Student: The target is the polynucleotide kinase PNKP phosphatase domain-containing protein from an Acidimicrobiaceae bacterium.

Target sequence: MTSTPDNWYFRGSATDGGAPAGGPLVILDLDGIISDATHRQHYLRGAFKDFRGFFTAAPDDPPYESGLALAASIADDHTVAILTARPHYMADDTRRWLAAHDVRHDLLILRPEHGRGSRGASADFKRHELSRLRTAGFEITAAIDDDERIIEMYRSEGVFALYVHSGYYERDDAARVLK

Starting minibinder sequence: MIELPFKTTEDAIEKIRELPEPLGELFERQVRAAVAVGDYDITIYVAEPGDDAVITVELRPRQ

This is the structural model for those sequences.
């Protein structure tokens, strides 16, 4: 068993070493479920996509009220893991955003900078992280996501899912591209 | 998958309560949390007979 992955961020336990030791867990998507990326979609329209601009603007996202309620409603005996395709270099900004909006969570997982899952489809990255969560001893009770491709991946992996269409899904939705 | 659309939130929750715990309680709390702040059509996708019993609960905002 290796050390904790460098793309995993446990929310500050009182002991700093109080990472959950497994048990029941719910997976939450970030963009399109909790964080409203509508105002930054324009960075990904057009012939030349500006991914750096798109991610740099993420700290200005308003939260989805529904996403805050979903996270808060998860039973206290569950670990709440936010699993996002945001790149690893956005970790500090994302953690600050989650704190600023008091988003209930225990673990944040971002797309790693290197290695498996660092490139390619978001579904492959999330499938790999699901496997790592299971290996770490977590039992995935359910996953919540707004991307049909991710929901199909969860279903194929035997995970019960809540598929929540964002209020934005009928327009260009760059959050789906990055999941 | 078999698609089960619901006309009311309470009908969907009645179906959700058929799930083995802790799924029933989890999904009921999730659906109630969402509908408290938004207006949604609710669909439940259930496994075909003979398939694994994996389900999906779908929330689609009403326009």
């Amino acid at each position: 068993m290796t050390s904790t992955p460098d793309n995993w961020y446990f929310r500050g336990s009182a002991t700093d070493g109080g990472a959950p030791a497994g048990g029941p867990l719910v997976i939450l998507d970030l963009d399109g479920i909790i964080s409203d990326a509508t105002h930054r979609q324009h960075y990904l329209r057009g012939a030349f996509k500006d991914f750096r601009g798109f991610f740099t603007a993420a700290p200005d996202d308003p939260p989805y009220e529904s996403g805050l309620a979903l996270a808060a409603s998860i039973a206290d005996d569950h670990t709440v893991a936010i699993l996002t395709a945001r790149p690893h270099y956005m970790a500090d900004d994302t953690r600050r955003w989650l704190a600023a909006h008091d988003v209930r969570h225990d673990l944040l997982i971002l797309r790693p900078e290197h290695g498996r899952g660092s490139r390619g489809a978001s579904a492959d990255f999330k499938r790999h992280e699901l496997s790592r969560l299971r290996t770490a001893g977590f039992e995935i009770t359910a996953a919540i996501d707004d991307d049909e491709r991710i929901i199909e991946m969860y279903r194929s992996e035997g995970v019960f899912a809540l598929y929540v269409h964002s209020g934005y899904y009928e327009r260009d939705d760059a959050a789906r591209v990055l999941k | 998958m078999i698609e089960l659309p619901f006309k009311t939130t309470e009908d969907a929750i009645e179906k959700i309560r058929e799930l083995p715990e802790p799924l029933g309680e989890l999904f009921e709390r999730q659906v109630r949390a969402a509908v408290a702040v938004g207006d949604y059509d609710i669909t439940i996708y259930v496994a075909e007979p003979g398939d694994d019993a994996v389900i999906t609960v779908e929330l689609r905002p009403r326009q």

All structures and outcomes here are computed predictions, not experimental measurements.

The binder's Phe27, in helix 2, rests against target Ala142, Phe160 and Ala161. I'm curious whether arginine in its place leaves the target bound more firmly.

Tutor: No, far less firmly in the prediction, and no reliable complex emerges. Arginine probably brings a charge into a nonpolar patch that suits an aromatic ring. The starting design remains the parent sequence.

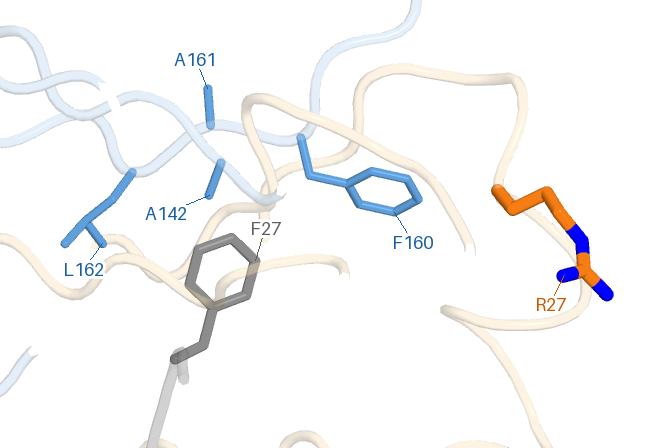
Arginine (orange) in place of Phe27 (gray), overlaid on the parent's pose, with target Ala142, Phe160, Ala161 and Leu162 (blue). Here and below, any dashes link polar atoms that lie close in one sampled model; the text counts only contacts that most of the models share.

Student: At the binder's ends, Met1 touches target Arg155 and Gln63 grazes target Glu170. Would glutamate in place of Met1 and histidine in place of Gln63 change binding?

Tutor: Yes, this mutant is predicted to bind far more weakly, with no dependable placement. Losing methionine's packing may matter, but the two mutations cannot be separated.

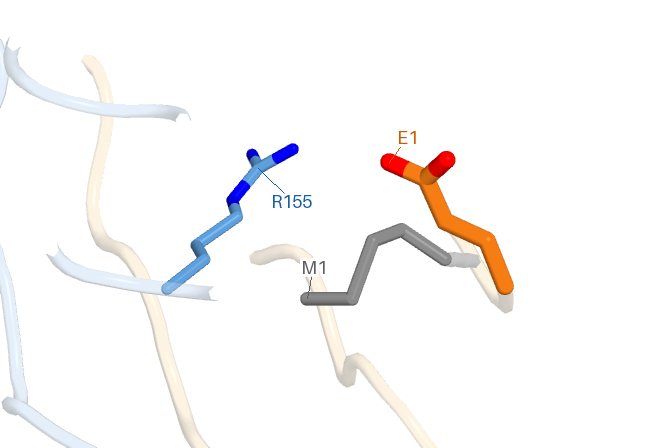
Glutamate in place of Met1, with target Arg155.

Student: Binder Gln30 packs against target Leu70 and Leu162 and hydrogen-bonds to Ser73 and the Leu70 backbone. Binder Glu58, in strand 3, touches target Tyr163 and hydrogen-bonds to His165. Comment on isoleucine in place of Gln30 with asparagine in place of Glu58.

Tutor: The pair strongly disfavours predicted binding. Ile30 only skims the target, Asn58 keeps just target Tyr163, and binder Ile55 loses its backbone bond to target Ala161. The lost hydrogen bonds probably contribute, since isoleucine's side chain cannot make any and asparagine has a shorter reach than glutamate.

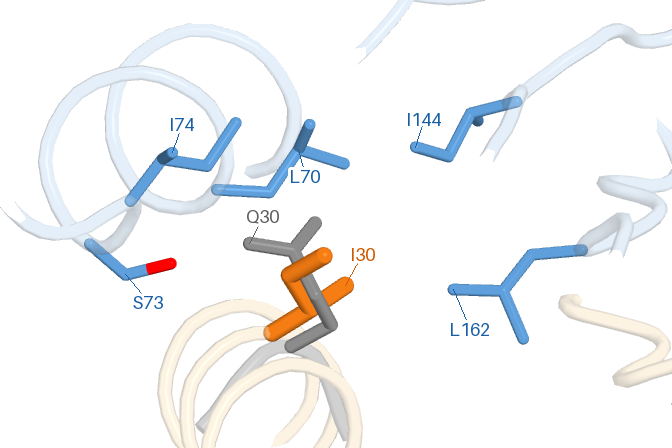
Isoleucine in place of Gln30, with target Leu70, Ser73, Ile144 and Leu162.

Student: Binder Arg29 hydrogen-bonds to the backbone of target Ser73, and binder Tyr40 brushes target Ser66. Is the target held more firmly with alanine in place of Arg29 and asparagine in place of Tyr40?

Tutor: No, the computed hold is much weaker, and the binding arrangement is uncertain. Alanine cannot replace arginine's reach or hydrogen bond, though losing the tyrosine could also matter.

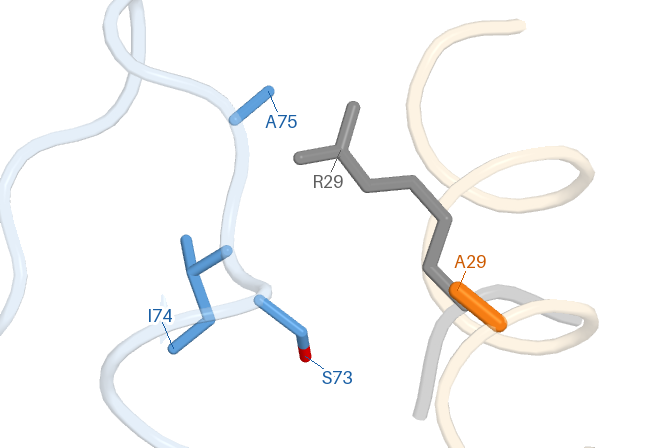
Alanine in place of Arg29, overlaid on the parent's pose, with target Ser73, Ile74 and Ala75.

Student: Binder Leu23, in helix 2, contacts target Thr141 and Phe160. Binder Thr56, in strand 3, touches target Ala161 and hydrogen-bonds to Arg155. Would valine in place of Leu23 and isoleucine in place of Thr56 make a difference?

Tutor: Yes, predicted binding is far stronger, and this becomes the parent sequence. Val23 keeps the same partners, while Ile56 lies against target Ile151 and Arg155. Binder Pro20 gains target Phe160, and binder Gln30 gains target Ile144 but loses its bond to Ser73. Nonpolar packing at position 56 may outweigh threonine's hydrogen bond, although neither mutation is tested alone.

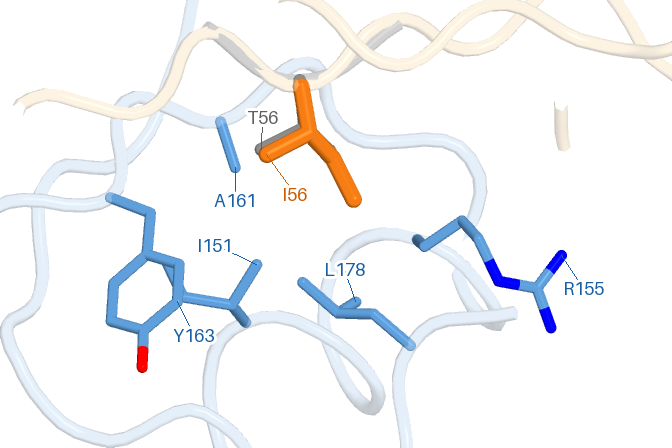
Isoleucine in place of Thr56, with target Ile151, Arg155, Ala161 and Tyr163.

Student: In the binder's loops, Leu19 touches target Phe160 and Val54 touches target Gly158. Does methionine in place of Leu19, with proline in place of Val54, favour or disfavour binding?

Tutor: It favours binding in the prediction, and both mutations are carried forward. Met19 still meets target Phe160, which Pro54 only grazes. Binder Met1 gains target Lys179, while binder Leu26 loses target Thr141. Proline might stiffen the loop before strand 3, but the contacts offer no clear explanation.

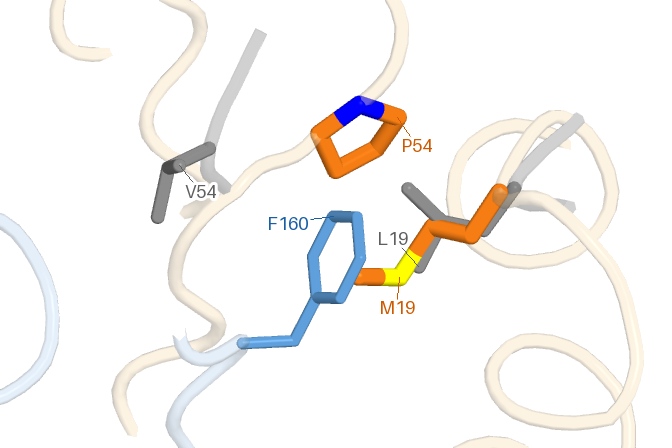
Proline in place of Val54 and methionine in place of Leu19, with target Phe160 and the earlier binder overlaid on the new pose.

Student: Binder Ala34, in helix 2, scarcely reaches target Leu70. I'd appreciate your insight on whether valine in its place gives a firmer hold.

Tutor: No, the expected hold is far looser, with no trustworthy complex. Valine's branched side chain may crowd this spot, and it suits a helix less well than alanine.

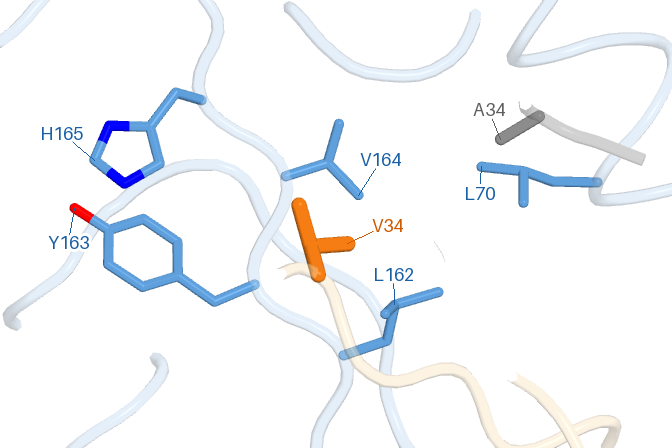
Valine in place of Ala34, overlaid on the parent's pose, with target Leu70 and Leu162 through His165.

Student: Binder Tyr40 brushes target Ser66. Binder Leu59 sits against target Leu162 and Val164, pairing its backbone with Tyr163 and His165. Would glutamate in place of Tyr40 and phenylalanine in place of Leu59 alter binding?

Tutor: Yes, modelled binding is much weaker, and the mutant cannot be placed reliably. The ring may be too bulky where the strands pair, or the new charge may be at fault.

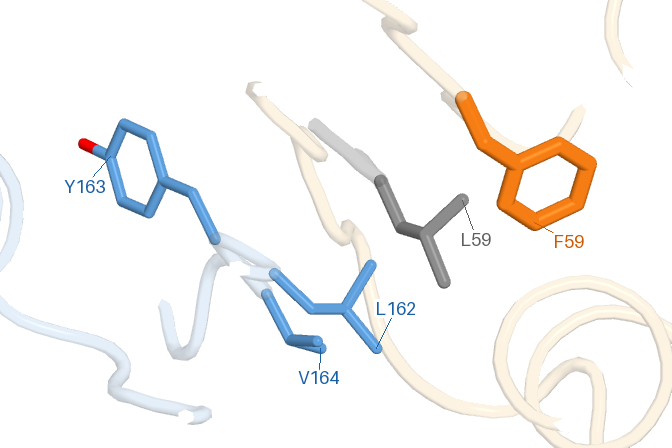
Phenylalanine in place of Leu59, overlaid on the parent's pose, with target Leu162, Tyr163 and Val164.

Student: Binder Ala33 touches target Ala69, while binder Arg60 lies against target His165 and forms a salt bridge with Glu170. Comment on valine in place of Ala33 with tyrosine in place of Arg60.

Tutor: Together they heavily disfavour predicted binding, leaving no convincing complex. Tyrosine cannot keep the salt bridge, and valine may crowd the facing helices. Either could be responsible.

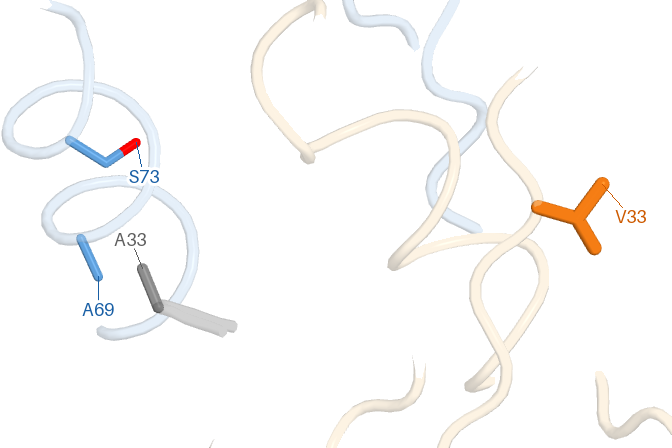
Valine in place of Ala33, overlaid on the parent's pose, with target Ala69 and Ser73.

Student: The binder's loop residue Ile55 contacts target Arg155 and Phe160, and its backbone bonds to Ala161. I'm curious whether alanine in its place secures the target more firmly.

Tutor: Yes, more firmly by prediction, making this the parent sequence. Ala55 retains the backbone bond and target Phe160. Binder Pro22 and Leu26 gain target Thr141, and binder Pro54 gains target Arg155, though binder Met1 loses target Leu178 and Lys179. The smaller side chain probably lets its neighbours settle closer.

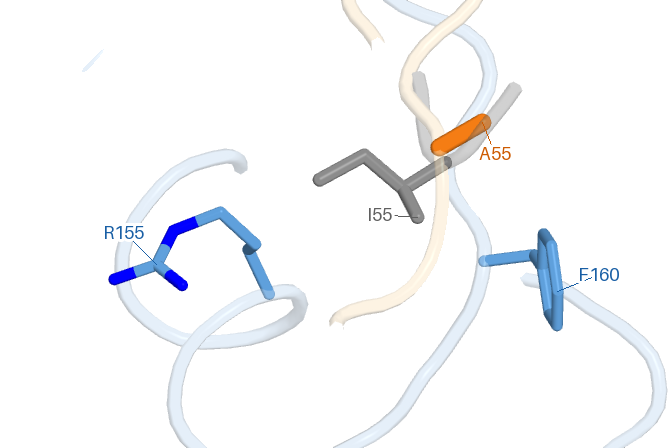
Alanine in place of Ile55, with target Arg155 and Phe160.

Student: Binder Phe27 now contacts target Ala142, Phe160, Ala161 and Leu162, while binder Ala53 grazes target Arg155. Would glutamate in place of both Phe27 and Ala53 affect binding?

Tutor: Yes, it is computed to be far weaker, with no reliable arrangement. As with arginine, a charge at position 27 probably suits the nonpolar patch poorly, though Glu53 may contribute.

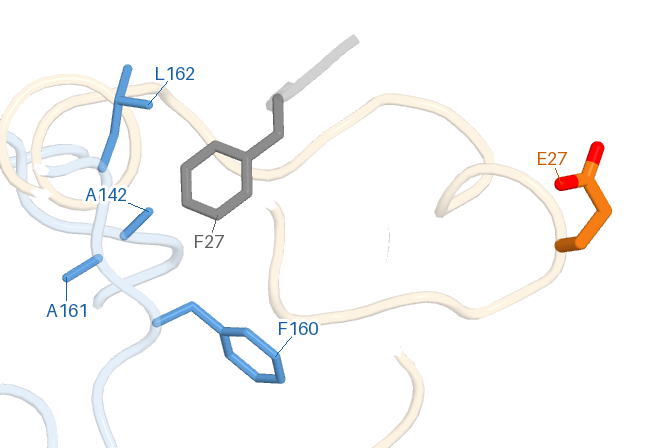
Glutamate in place of Phe27, overlaid on the parent's pose, with target Ala142, Phe160, Ala161 and Leu162.

Student: Binder Ala55 touches target Phe160 and bonds to the Ala161 backbone. Comment on whether methionine in its place favours binding.

Tutor: It disfavours predicted binding. The backbone bond survives, but the contact with target Phe160 goes. Binder Pro22 and Leu26 lose target Thr141, and binder Arg29 loses target Ser73, suggesting that bulk here pushes the helix away.

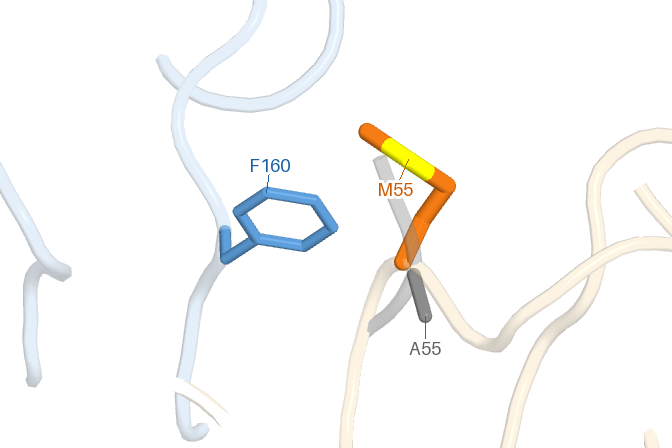
Methionine in place of Ala55, with target Phe160.

Student: Binder Val23 meets target Thr141 and Phe160, and binder Arg29 rests on target Ser73. Do methionine in place of Val23 and phenylalanine in place of Arg29 tighten the hold?

Tutor: No, the predicted hold is far weaker. Met23 keeps both partners, but Phe29 hardly reaches target Ser73. Binder Pro22 loses target His78 and Thr141, and binder Gln30 loses its bond to target Leu70. The helix may sit less well, which new hydrogen bonds from binder Tyr40 and Arg60 apparently cannot offset.

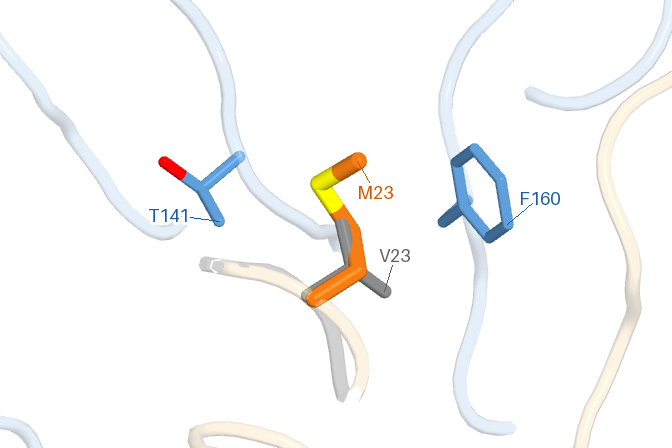
Methionine in place of Val23, with target Thr141 and Phe160.

Student: Binder Ala55 touches target Phe160, and binder Glu58 contacts target Tyr163 and His165. Would glycine in place of Ala55 and serine in place of Glu58 leave binding any different?

Tutor: No, essentially no different in the prediction, so the parent sequence stays. Gly55 loses target Phe160 but keeps its backbone bond to Ala161, and Ser58 still touches target Tyr163 and hydrogen-bonds to His165. Binder Leu59 loses target Val164, while binder Arg60 gains a bond to target His165. The hydrogen bonds may make the reduced packing tolerable.

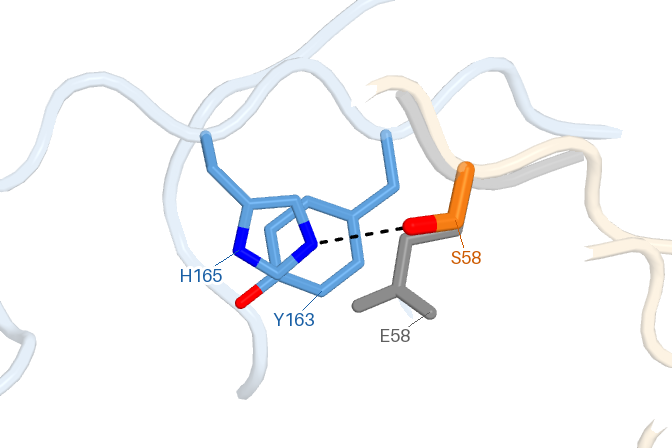
Serine in place of Glu58, with target Tyr163 and His165.

Student: Binder Met1 touches target Arg155, and binder Arg60 contacts target His165 and pairs with Glu170. Comment on leucine in place of Met1 with glutamate in place of Arg60.

Tutor: This greatly disfavours modelled binding, and no dependable complex results. Glutamate probably turns attraction to target Glu170 into repulsion, although leucine's share is unknown.

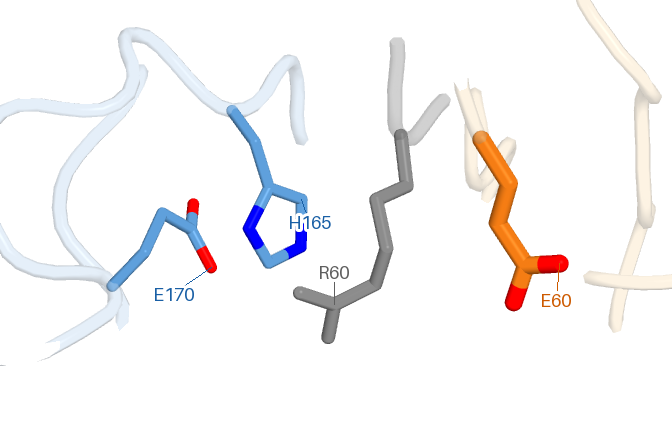
Glutamate in place of Arg60, overlaid on the parent's pose, with target His165 and Glu170.

Student: With binder Met1 against target Arg155 and binder Ala55 against target Phe160, I wonder whether tryptophan in place of Met1 and isoleucine in place of Ala55 give firmer binding.

Tutor: No, binding is expected to be much less firm, and the placement is uncertain. Isoleucine already ranks below alanine here, and tryptophan's bulk may add to the cost.

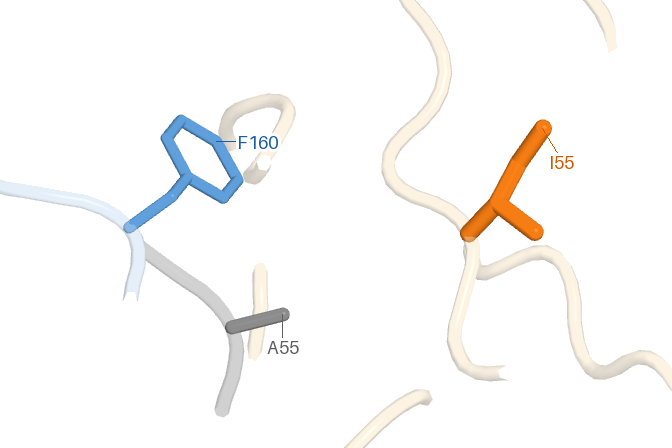
Isoleucine in place of Ala55, overlaid on the parent's pose, with target Phe160.

Student: Binder Gln30 bonds to the target's Leu70 backbone and lies among Leu70, Ile144 and Leu162, while binder Ala34 skims target Leu70. Would asparagine in place of Gln30 and valine in place of Ala34 change binding?

Tutor: Yes, predicted binding is far weaker, with no credible complex. Val34 alone is similarly damaging, so asparagine's shorter reach cannot be singled out.

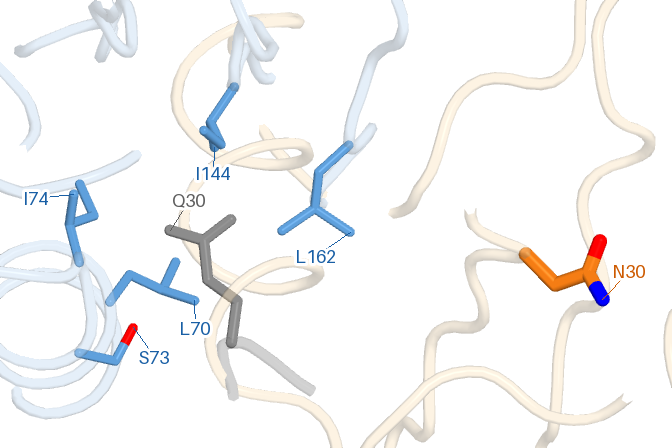
Asparagine in place of Gln30, overlaid on the parent's pose, with target Leu70, Ser73, Ile144 and Leu162.

Student: Which design ranks highest overall?

Tutor: The one carrying Met19, Val23, Pro54, Ala55 and Ile56. Its interface is modelled with confidence, and its predicted binding is far better than the starting design's.

Its sequence is: MIELPFKTTEDAIEKIREMPEPVGELFERQVRAAVAVGDYDITIYVAEPGDDAPAIVELRPRQ

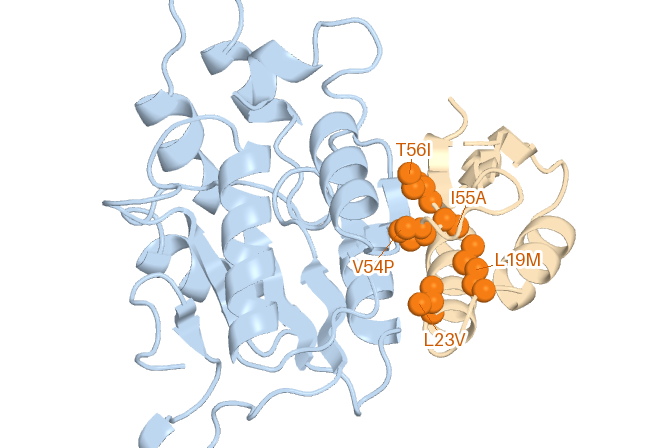
The whole final complex, with the target pale blue, the binder pale orange and side chains that differ from the start as orange spheres.

Student: What does this target want from a binder?

Tutor: The predictions favour a paired strand beside a closely fitted helix. Binder residues 55, 57 and 59 make backbone bonds to target Ala161, Tyr163 and His165. Along that stretch, the preferred side chains are small at 55, nonpolar at 56, 57 and 59, able to hydrogen-bond to target His165 at 58, and positive at 60, facing target Glu170.

On the binder's helix, they favour Phe27 on the nonpolar patch, Val23 and Leu26 beside target Thr141, Arg29 against target Ser73, Gln30 reaching the target's Leu70 backbone, and alanines at 33 and 34. Binder Met1 also seems worth keeping. Many of these preferences rest on paired mutations or contacts alone. The clearest things to avoid, judging by the predictions for single mutations, are a charged residue such as arginine at 27, valine at 34 and bulk at 55.